# Antibody Fv variants against a PAS domain S-box protein

The target comes from a PAS domain S-box protein of an Armatimonadota bacterium: MDQKYETIIEDYLDPLAEYEQLFRTVFERSQDAVFVSEPDPEGAVIEANPAAAEMHGYSIEEFAKLKTSQLHPIESVHRAKAGLDRMLEGGWVEVEHEHIRKDGSRFPVLYRAGAVQYLGRKVILSFVRDLTSEKRVEDALLQCEMTLASWI

The starting antibody Fv: VH: EVQLVESGGGLVKPGGSLRLSCAASGFTFSSYWMNWVRQAPGKGLEWVGRIWSKSLDYPTDYAAPVKGRFTISRDDSKNTLYLQMNSLKSEDTAVYYCTTAEEDDDSFDPFAYWGQGTLVTVSS VL: QSVLTQPPSVSGAPGQRVTISCTGSSSNIGGGNYVYWYQQLPGTAPKLIIYGNDKRASGVPDRFSASKSGPSASLAITGLQAEDEADYYCQSYDSAHFYAAVFGTGTKVTVL

The two are predicted to dock like this:
């Protein structure tokens, strides 16, 4: 009885299982969009958190079937390729550009990404922050400054 | 001042091969992606494929009907785009145009410049 | 991969207004990709007339206008003139197929 109970406790306290659970909690509860994709220009999505899907207006099941090329317009292809090349050489990128939601609307994002090892191969780990609210506040402040300048 | 001139069209039997050329002038060729568009007689426009610029290391994309049979290449030193067509079929009969997108990556990527086209006829 | 659907023909008398519809899908027009319009006069290469959904190319008269709503786009020609008799094609890019270019089926405009 005591040995069986101790064995069960040791199995439930496995450090690898605890790290997996912590990672899953961080991944699933992050307010930032986080996803993993293939290391090529199409960038098929391998895994994504709920924030990534919600930010882009997809269900999690829909987002998991996307390619990262579907998240930005053709105009971004040069920046996307340059970023991919930098990531594959071991660097991390951080850029502001546009992403596209499921409904076709474009929105400003802060995109951060780098190449990491996953199951013995390189993949791209991406973090995305929606800048829509920040840009609206910035535009409102600029409009206010321009209005005040016109009264002076 | 921008010019695109296609050549190499002609009559070829089914299963045959043909190579088209597009000579470009009036812009920095190596900075532009290049496209092939075809139009069967009395029919609409159909995109055939493209080759990206030097900055992307020249990847190619193809429409499904031609994938595996057609090969797009370019020689930036000669300002020339190529289309190698193998295993030709009667449905490949069309006028073939080369066309390019605008240089400005911050703008929209329209097919702003077109050649006059070259006719390819595939018949037995 | 998919094709953009246009009516086969439209017609109008000189001075009238005609419109040409262009219907795509969620992976092209509905997926945030821009719509482009081309005019093809008989026996000539296509010519760009509209880019970026609604912007006229250089030298295109202001009687040409265009718009986009959801997966659909429209080209309007007001003050129809004889030289407007041509084939018109819409075009977009399909994000599901790595920006494959997709043309409309084409519309013949006839001036009565």
């Amino acid at each position: 009885m005591d040995q069986k109970y101790e064995t069960i406790i040791e199995d439930y306290l496995d450090p690898l299982a605890e790290y997996e659970q912590l990672f899953r909690t961080v991944f699933e509860r992050s307010q930032d969009a986080v996803f993993v994709s293939e290391p090529d220009p199409e960038g098929a999505v391998i895994e994504a958190n709920p924030a990534a899907a919600e930010m882009h207006g997809y269900s999690i099941e829909e987002f998991a079937k996307l390619k990262t090329s579907q998240l930005h317009p053709i105009e971004s292809v040069h920046r996307a390729k340059a970023g991919l090349d930098r990531m594959l050489e071991g660097g991390w990128v951080e850029v502001e550009h546009e992403h596209i939601r499921k409904d076709g609307s474009r929105f400003p994002v802060l995109y951060r990404a780098g190449a990491v090892q996953y199951l013995g191969r390189k993949v791209i780990l991406s973090f995305v922050r929606d800048l829509t609210s920040e840009k609206r506040v910035e535009d409102a402040l600029l409009q206010c400054e321009m209005t005040l300048a016109s009264w002076i | 001042e921008v010019q695109l001139v296609e050549s190499g069209g002609g009559l070829v039997k089914p299963g045959g091969s043909l190579r088209l050329s597009c000579a470009a002038s009036g812009f920095t060729f190596s900075s532009y992606w290049m496209n092939w568009v075809r139009q069967a007689p009395g029919k609409g426009l159909e995109w055939v494929g493209r080759i990206w610029s030097k900055s992307l290391d020249y990847p190619t994309d193809y429409a499904a009907p031609v994938k595996g049979r057609f090969t797009i290449s370019r020689d930036d030193s000669k300002n020339t785009l190529y289309l190698q067509m193998n295993s030709l079929k009667s449905e490949d009969t069309a006028v073939y145009y080369c066309t390019t997108a605008e240089e400005d990556d911050d703008s929209f990527d329209p097919f702003a410049y077109w050649g006059q086209g070259t006719l390819v006829t595939v018949s037995s | 991969q998919s094709v953009l659907t246009q009516p086969p023909s439209v017609s109008g008398a000189p001075g009238q207004r005609v419109t040409i519809s262009c219907t795509g899908s969620s992976s092209n027009i509905g997926g945030g990709n821009y719509v482009y319009w081309y005019q093809q006069l008989p026996g000539t290469a296509p010519k760009l007339i509209i880019y970026g959904n609604d912007k006229r190319a250089s030298g295109v008269p202001d009687r040409f206008s265009a718009s986009k709503s959801g997966p659909s786009a429209s080209l309007a020609i007001t003050g129809l003139q004889a030289e407007d008799e041509a084939d018109y094609y819409c075009q977009s890019y399909d994000s599901a197929h790595f920006y494959a270019a997709v043309f409309g089926t084409g519309t013949k405009v006839t001036v009565l």

Numbering is sequential along each chain. Residues labelled heavy or light belong to the antibody, and all others to the target. Every structure and outcome here is a computational prediction, untested by experiment.

The site covers helical residues and a loop between Ser69 and Lys81, together with Pro41, Glu42 and the strand residue Arg106. In the starting design, heavy Trp33, heavy Trp52, light Tyr93 and light Tyr99 surround Ile74, while CDR-L1 reaches Glu75 and Arg106. Each variant is built on the incumbent, the best design so far, and compared with it.

## 1. Heavy W52F

Heavy W52F is likely to be highly detrimental to binding relative to the incumbent. In CDR-H2, heavy Trp52 lies against Ile74 and Val77, and with phenylalanine the complex has no reliable pose. The smaller ring may be unable to span both aliphatic side chains or to support the loop as the indole does. The starting design stays.

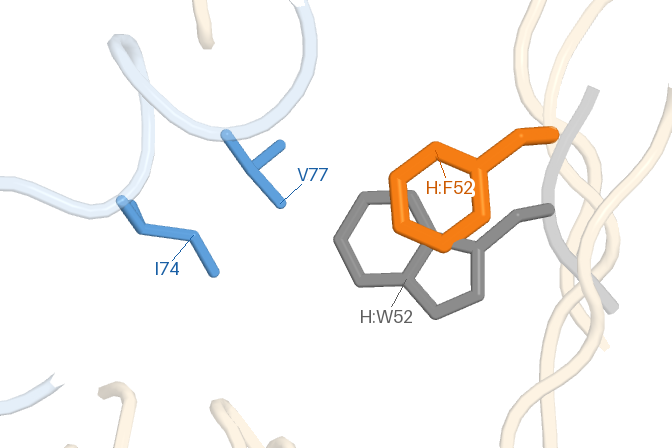
Heavy W52F, with the old side chain in gray, the new one in orange and the target's Ile74 and Val77 in blue. Dashes in these pictures mark polar contacts in a single prediction; the description keeps to bonds found in a majority of the models.

## 2. Heavy W33F

Judged against the incumbent, the heavy W33F variant's predicted hold is neither firmer nor looser. Heavy Trp33 in CDR-H1 touches Ile74, whereas phenylalanine makes no consistent contact.

Elsewhere, heavy Phe108 meets Ile74, light Asn33 hydrogen-bonds to the Ile74 backbone, and light Ser95 forms a backbone hydrogen bond with Ser69. Heavy Asp105 stops packing on His78, and heavy Asp106 loses its salt bridge to Arg79. These gains and losses may cancel. The substitution is not kept.

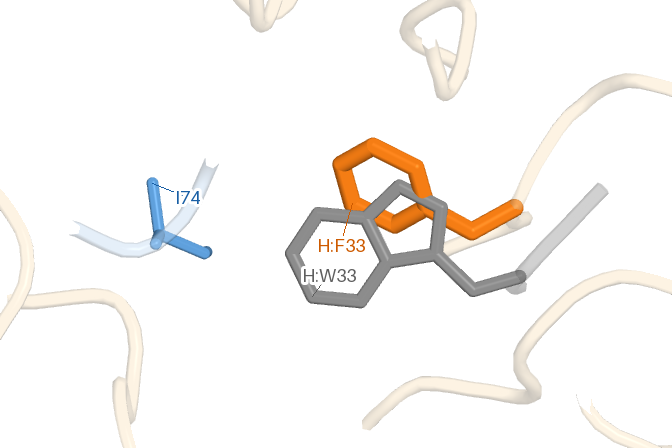
Heavy W33F beside the target's Ile74.

## 3. Light Y34F and Y99F

The predicted effect of light Y34F with Y99F on binding is favorable. In CDR-L1, light Phe34 keeps the tyrosine's packing on Glu75 and Arg106 but loses its hydrogen bond to Arg106. In CDR-L3, light Phe99 gives up hydrogen bonds to Ser69 and His72, still rests on those residues, Pro73 and Ile74, and now reaches Val77.

Light Asn33 gains a hydrogen bond to the Ile74 backbone, while the heavy Asp105 packing on His78 and the heavy Asp106 salt bridge to Arg79 disappear. A buried hydroxyl must repay the cost of leaving water, so plain rings may suit these surfaces better, though neither substitution can be credited separately. Both carry forward.

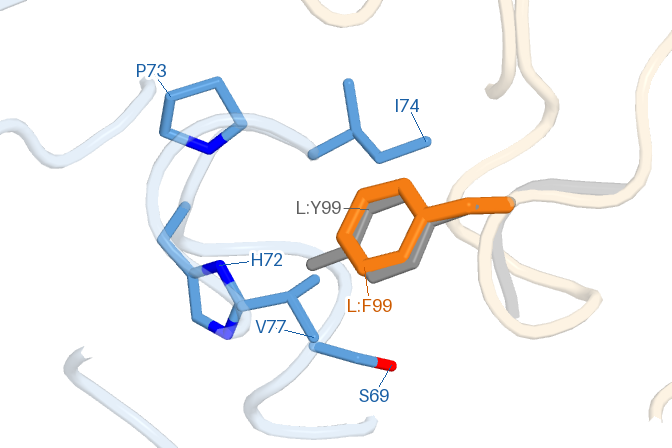
Light Y99F among the target's Ser69, His72, Pro73, Ile74 and Val77.

## 4. Light Y93F

Relative to the incumbent, light Y93F is likely beneficial for binding. Either ring at this CDR-L3 position sits against Ile74, and light Asn33 loses its hydrogen bond to that residue's backbone, so the contacts do not explain the gain. Possibly it helps to remove a hydroxyl that has no target partner and lies near a hydrophobic side chain. This variant becomes the incumbent.

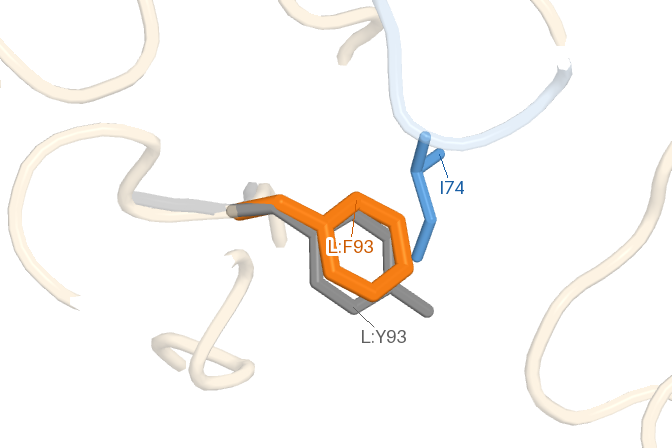
Light Y93F next to the target's Ile74.

## 5. Light G32V

Next to the incumbent, the light G32V variant's modelled grip is far looser. Light Gly32 in CDR-L1 hydrogen-bonds to Arg106 through its backbone, and with valine no dependable binding pose emerges. Valine has the same backbone groups, which suggests that its branched side chain either crowds the target or disfavors a loop shape open to glycine. The glycine stays.

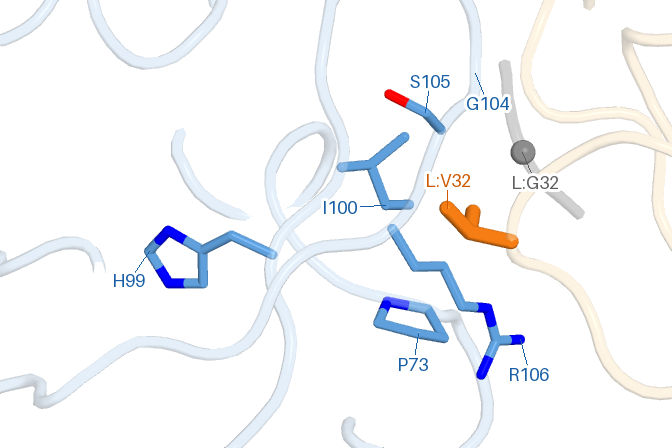
Light G32V near the target's Pro73, His99, Ile100, Gly104, Ser105 and Arg106.

## 6. Heavy L56F

The computed effect of heavy L56F on binding is about neutral. Heavy Leu56 in CDR-H2 leans on His78 and Lys81, and phenylalanine keeps that packing while adding Val77. This polar end of the site seems to accept either hydrophobic side chain without rewarding the extra bulk. Leucine is retained.

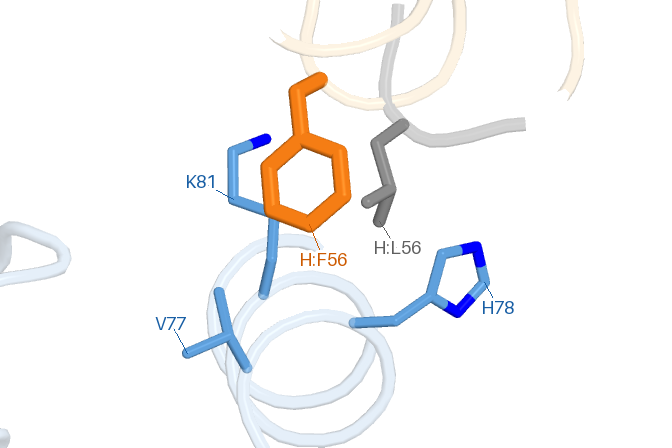
Heavy L56F alongside the target's Val77, His78 and Lys81.

## 7. Light F98L and F99I

Together, light F98L and F99I are likely to be severely detrimental to binding compared with the incumbent. Light Phe98 covers Pro41, Glu42 and Ser69, and light Phe99 extends across Ser69, His72, Pro73, Ile74 and Val77. With both CDR-L3 rings replaced, the Fv cannot be placed with confidence. Leucine and isoleucine are hydrophobic too, so ring size or flatness may matter, but either substitution could be responsible. Neither is kept.

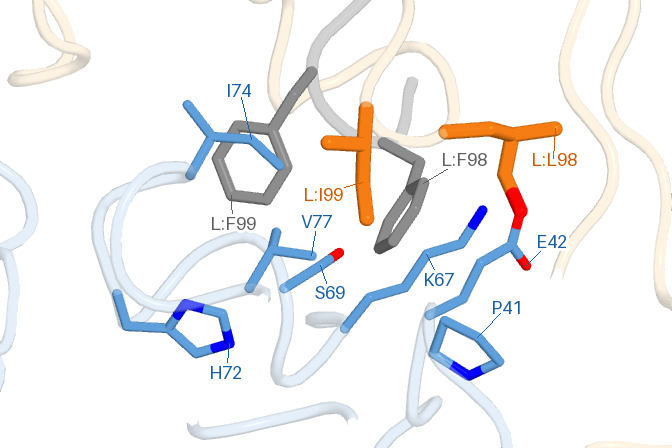
Light F98L and F99I with the target's Pro41, Glu42, Lys67, Ser69, His72, Ile74 and Val77.

## 8. Light S95R

Judged against the incumbent, the light S95R variant is predicted to hold the target more firmly. Light Ser95 in CDR-L3 touches only Gln70. Arginine packs along Gln70 and Ile100 and hydrogen-bonds to the backbones of Gln70, Ile100 and Arg101. Light Asn33 also regains its bond to the Ile74 backbone.

Arginine carries hydrogen-bond donors at the end of a long chain, which probably lets it reach backbone carbonyls beyond serine's range. It forms no salt bridge with the target. The substitution carries forward.

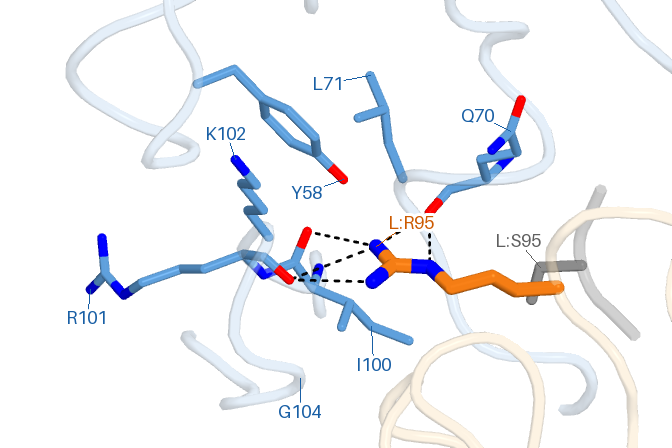
Light S95R among the target's Tyr58, Gln70, Leu71, Ile100, Arg101, Lys102 and Gly104.

## 9. Light G32V and F99L

The expected effect of light G32V with F99L on binding is strongly detrimental. The incumbent has light Gly32 bonded to Arg106 and light Phe99 packed around His72 and Ile74, whereas the variant has no trustworthy pose. Light G32V does this alone in variant 5, so the result says little about leucine at light position 99. The incumbent stands.

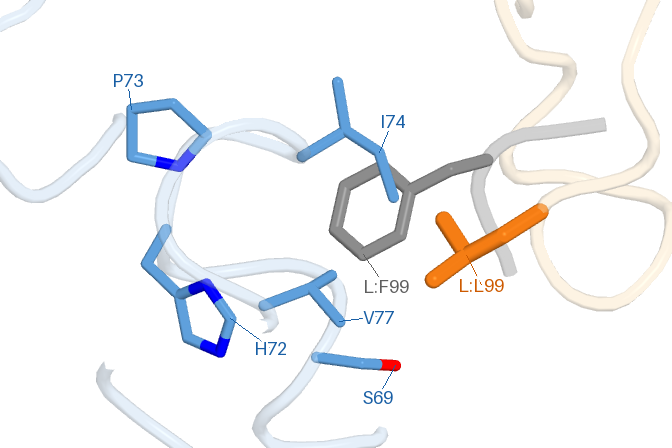
Light F99L near the target's Ser69, His72, Pro73, Ile74 and Val77.

## 10. Light G32A and F34Q

Light G32A with F34Q is likely to weaken binding greatly relative to the incumbent. The original CDR-L1 residues both meet Arg106, and light Phe34 also lies on Glu75. The variant yields no convincing placement. Even a methyl group may be too much at light position 32, or flexible, polar glutamine may replace the ring poorly, and the pair cannot separate these explanations. Both are dropped.

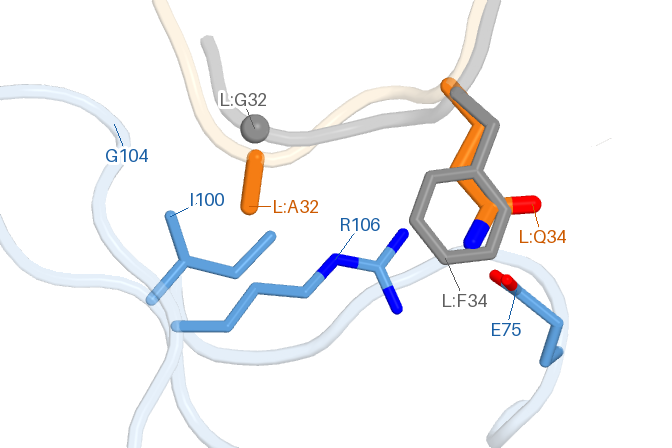
Light G32A and F34Q, laid onto the earlier design's pose, with the target's Glu75, Ile100, Gly104 and Arg106.

## 11. Heavy A112Q

Against the incumbent, the heavy A112Q variant's computed hold is about the same. Neither residue at this CDR-H3 position makes lasting contact with the target, which probably explains why a longer, polar side chain changes so little. Alanine stays.

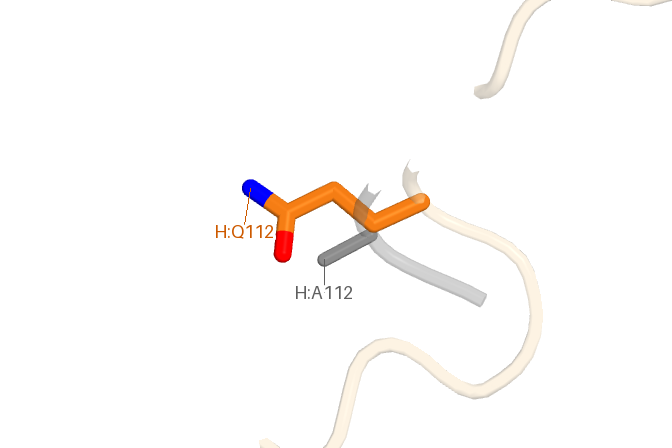
Heavy A112Q, with no target residue close enough to draw.

## 12. Light R95A

The modelled effect of light R95A on binding is detrimental. Alanine still touches Gln70 but loses the arginine's packing on Ile100 and its hydrogen bonds to the target backbone. Light Phe34 also comes off Glu75. A new backbone hydrogen bond from light Ala96 to Lys67 apparently does not compensate, and arginine is retained.

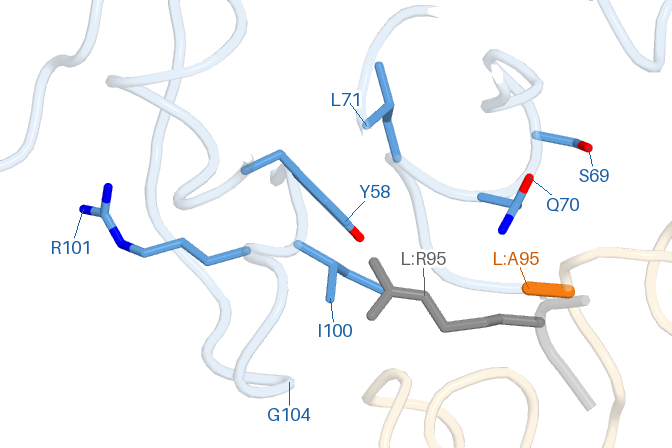
Light R95A near the target's Tyr58, Ser69, Gln70, Leu71, Ile100, Arg101 and Gly104.

## 13. Light G32I

Relative to the incumbent, light G32I is likely very damaging to binding. With isoleucine replacing the glycine that bonds to Arg106, no credible pose is found. Isoleucine, like valine, branches close to the backbone, so crowding or loop strain is again plausible. Every variant that replaces this glycine fares similarly, and it stays.

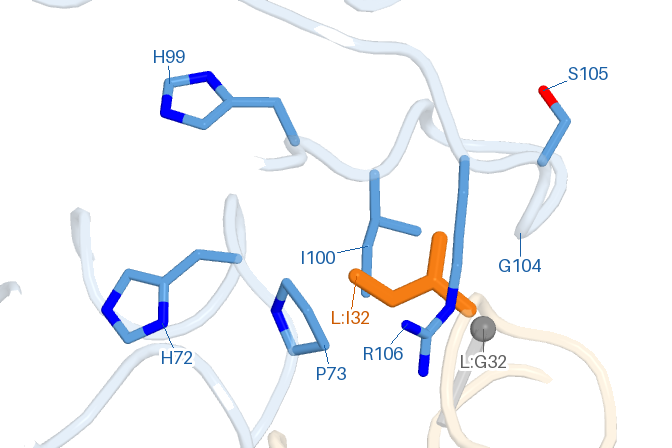
Light G32I, laid onto the earlier design's pose, with the target's His72, Pro73, His99, Ile100, Gly104, Ser105 and Arg106.

## 14. Light R95N

Judged against the incumbent, the light R95N variant's predicted hold is looser. Asparagine keeps the packing on Gln70 but none of the arginine's hydrogen bonds to the target or its contact with Ile100. Serine and alanine likewise stop at Gln70, which suggests that polarity without reach is insufficient. The incumbent is unchanged.

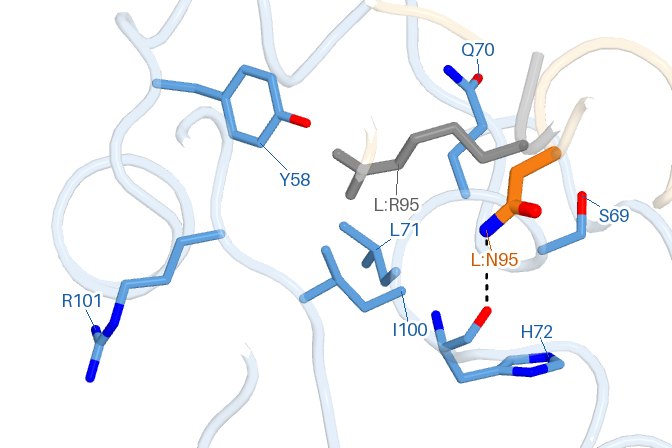
Light R95N among the target's Tyr58, Ser69, Gln70, Leu71, His72, Ile100 and Arg101.

## The resulting design

The overall best is variant 8, carrying light Y34F, Y93F, S95R and Y99F: VH: EVQLVESGGGLVKPGGSLRLSCAASGFTFSSYWMNWVRQAPGKGLEWVGRIWSKSLDYPTDYAAPVKGRFTISRDDSKNTLYLQMNSLKSEDTAVYYCTTAEEDDDSFDPFAYWGQGTLVTVSS VL: QSVLTQPPSVSGAPGQRVTISCTGSSSNIGGGNFVYWYQQLPGTAPKLIIYGNDKRASGVPDRFSASKSGPSASLAITGLQAEDEADYYCQSFDRAHFFAAVFGTGTKVTVL

It is predicted to bind far better than the starting design, although its modelled interface is only moderately confident.

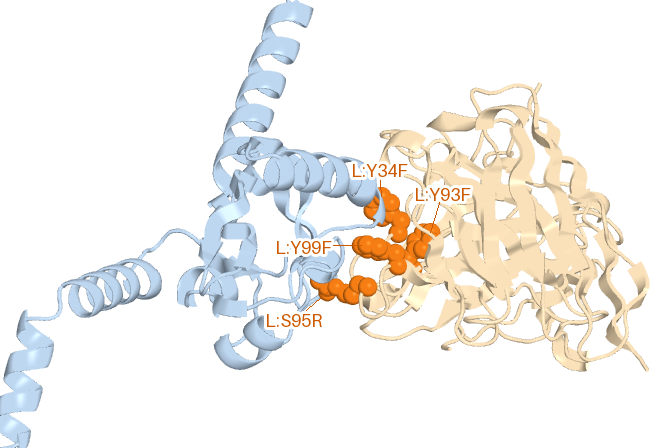
The whole final complex, with the target in pale blue, the binder in pale orange and the side chains that differ from the start as orange spheres.

## What this target wants

The predictions favor an aromatic enclosure around Ile74, formed by heavy Trp33, Trp52 and Phe108 and light Phe93 and Phe99. Heavy position 52 prefers tryptophan, while heavy position 33 tolerates phenylalanine. Phenylalanine is favored over tyrosine at light position 93, and at light positions 34 and 99 as a pair.

Around that core, they favor the long reach of light Arg95 toward the backbones of Gln70, Ile100 and Arg101, and the compact light Gly32 beside Arg106. Heavy position 56 accepts leucine or phenylalanine, and glutamine at heavy position 112 adds nothing evident.

The changes to avoid, on these predictions, are shrinking heavy Trp52 to phenylalanine, shortening light Arg95, putting a branched side chain at light position 32, making light positions 98 and 99 both aliphatic, and combining light G32A with F34Q.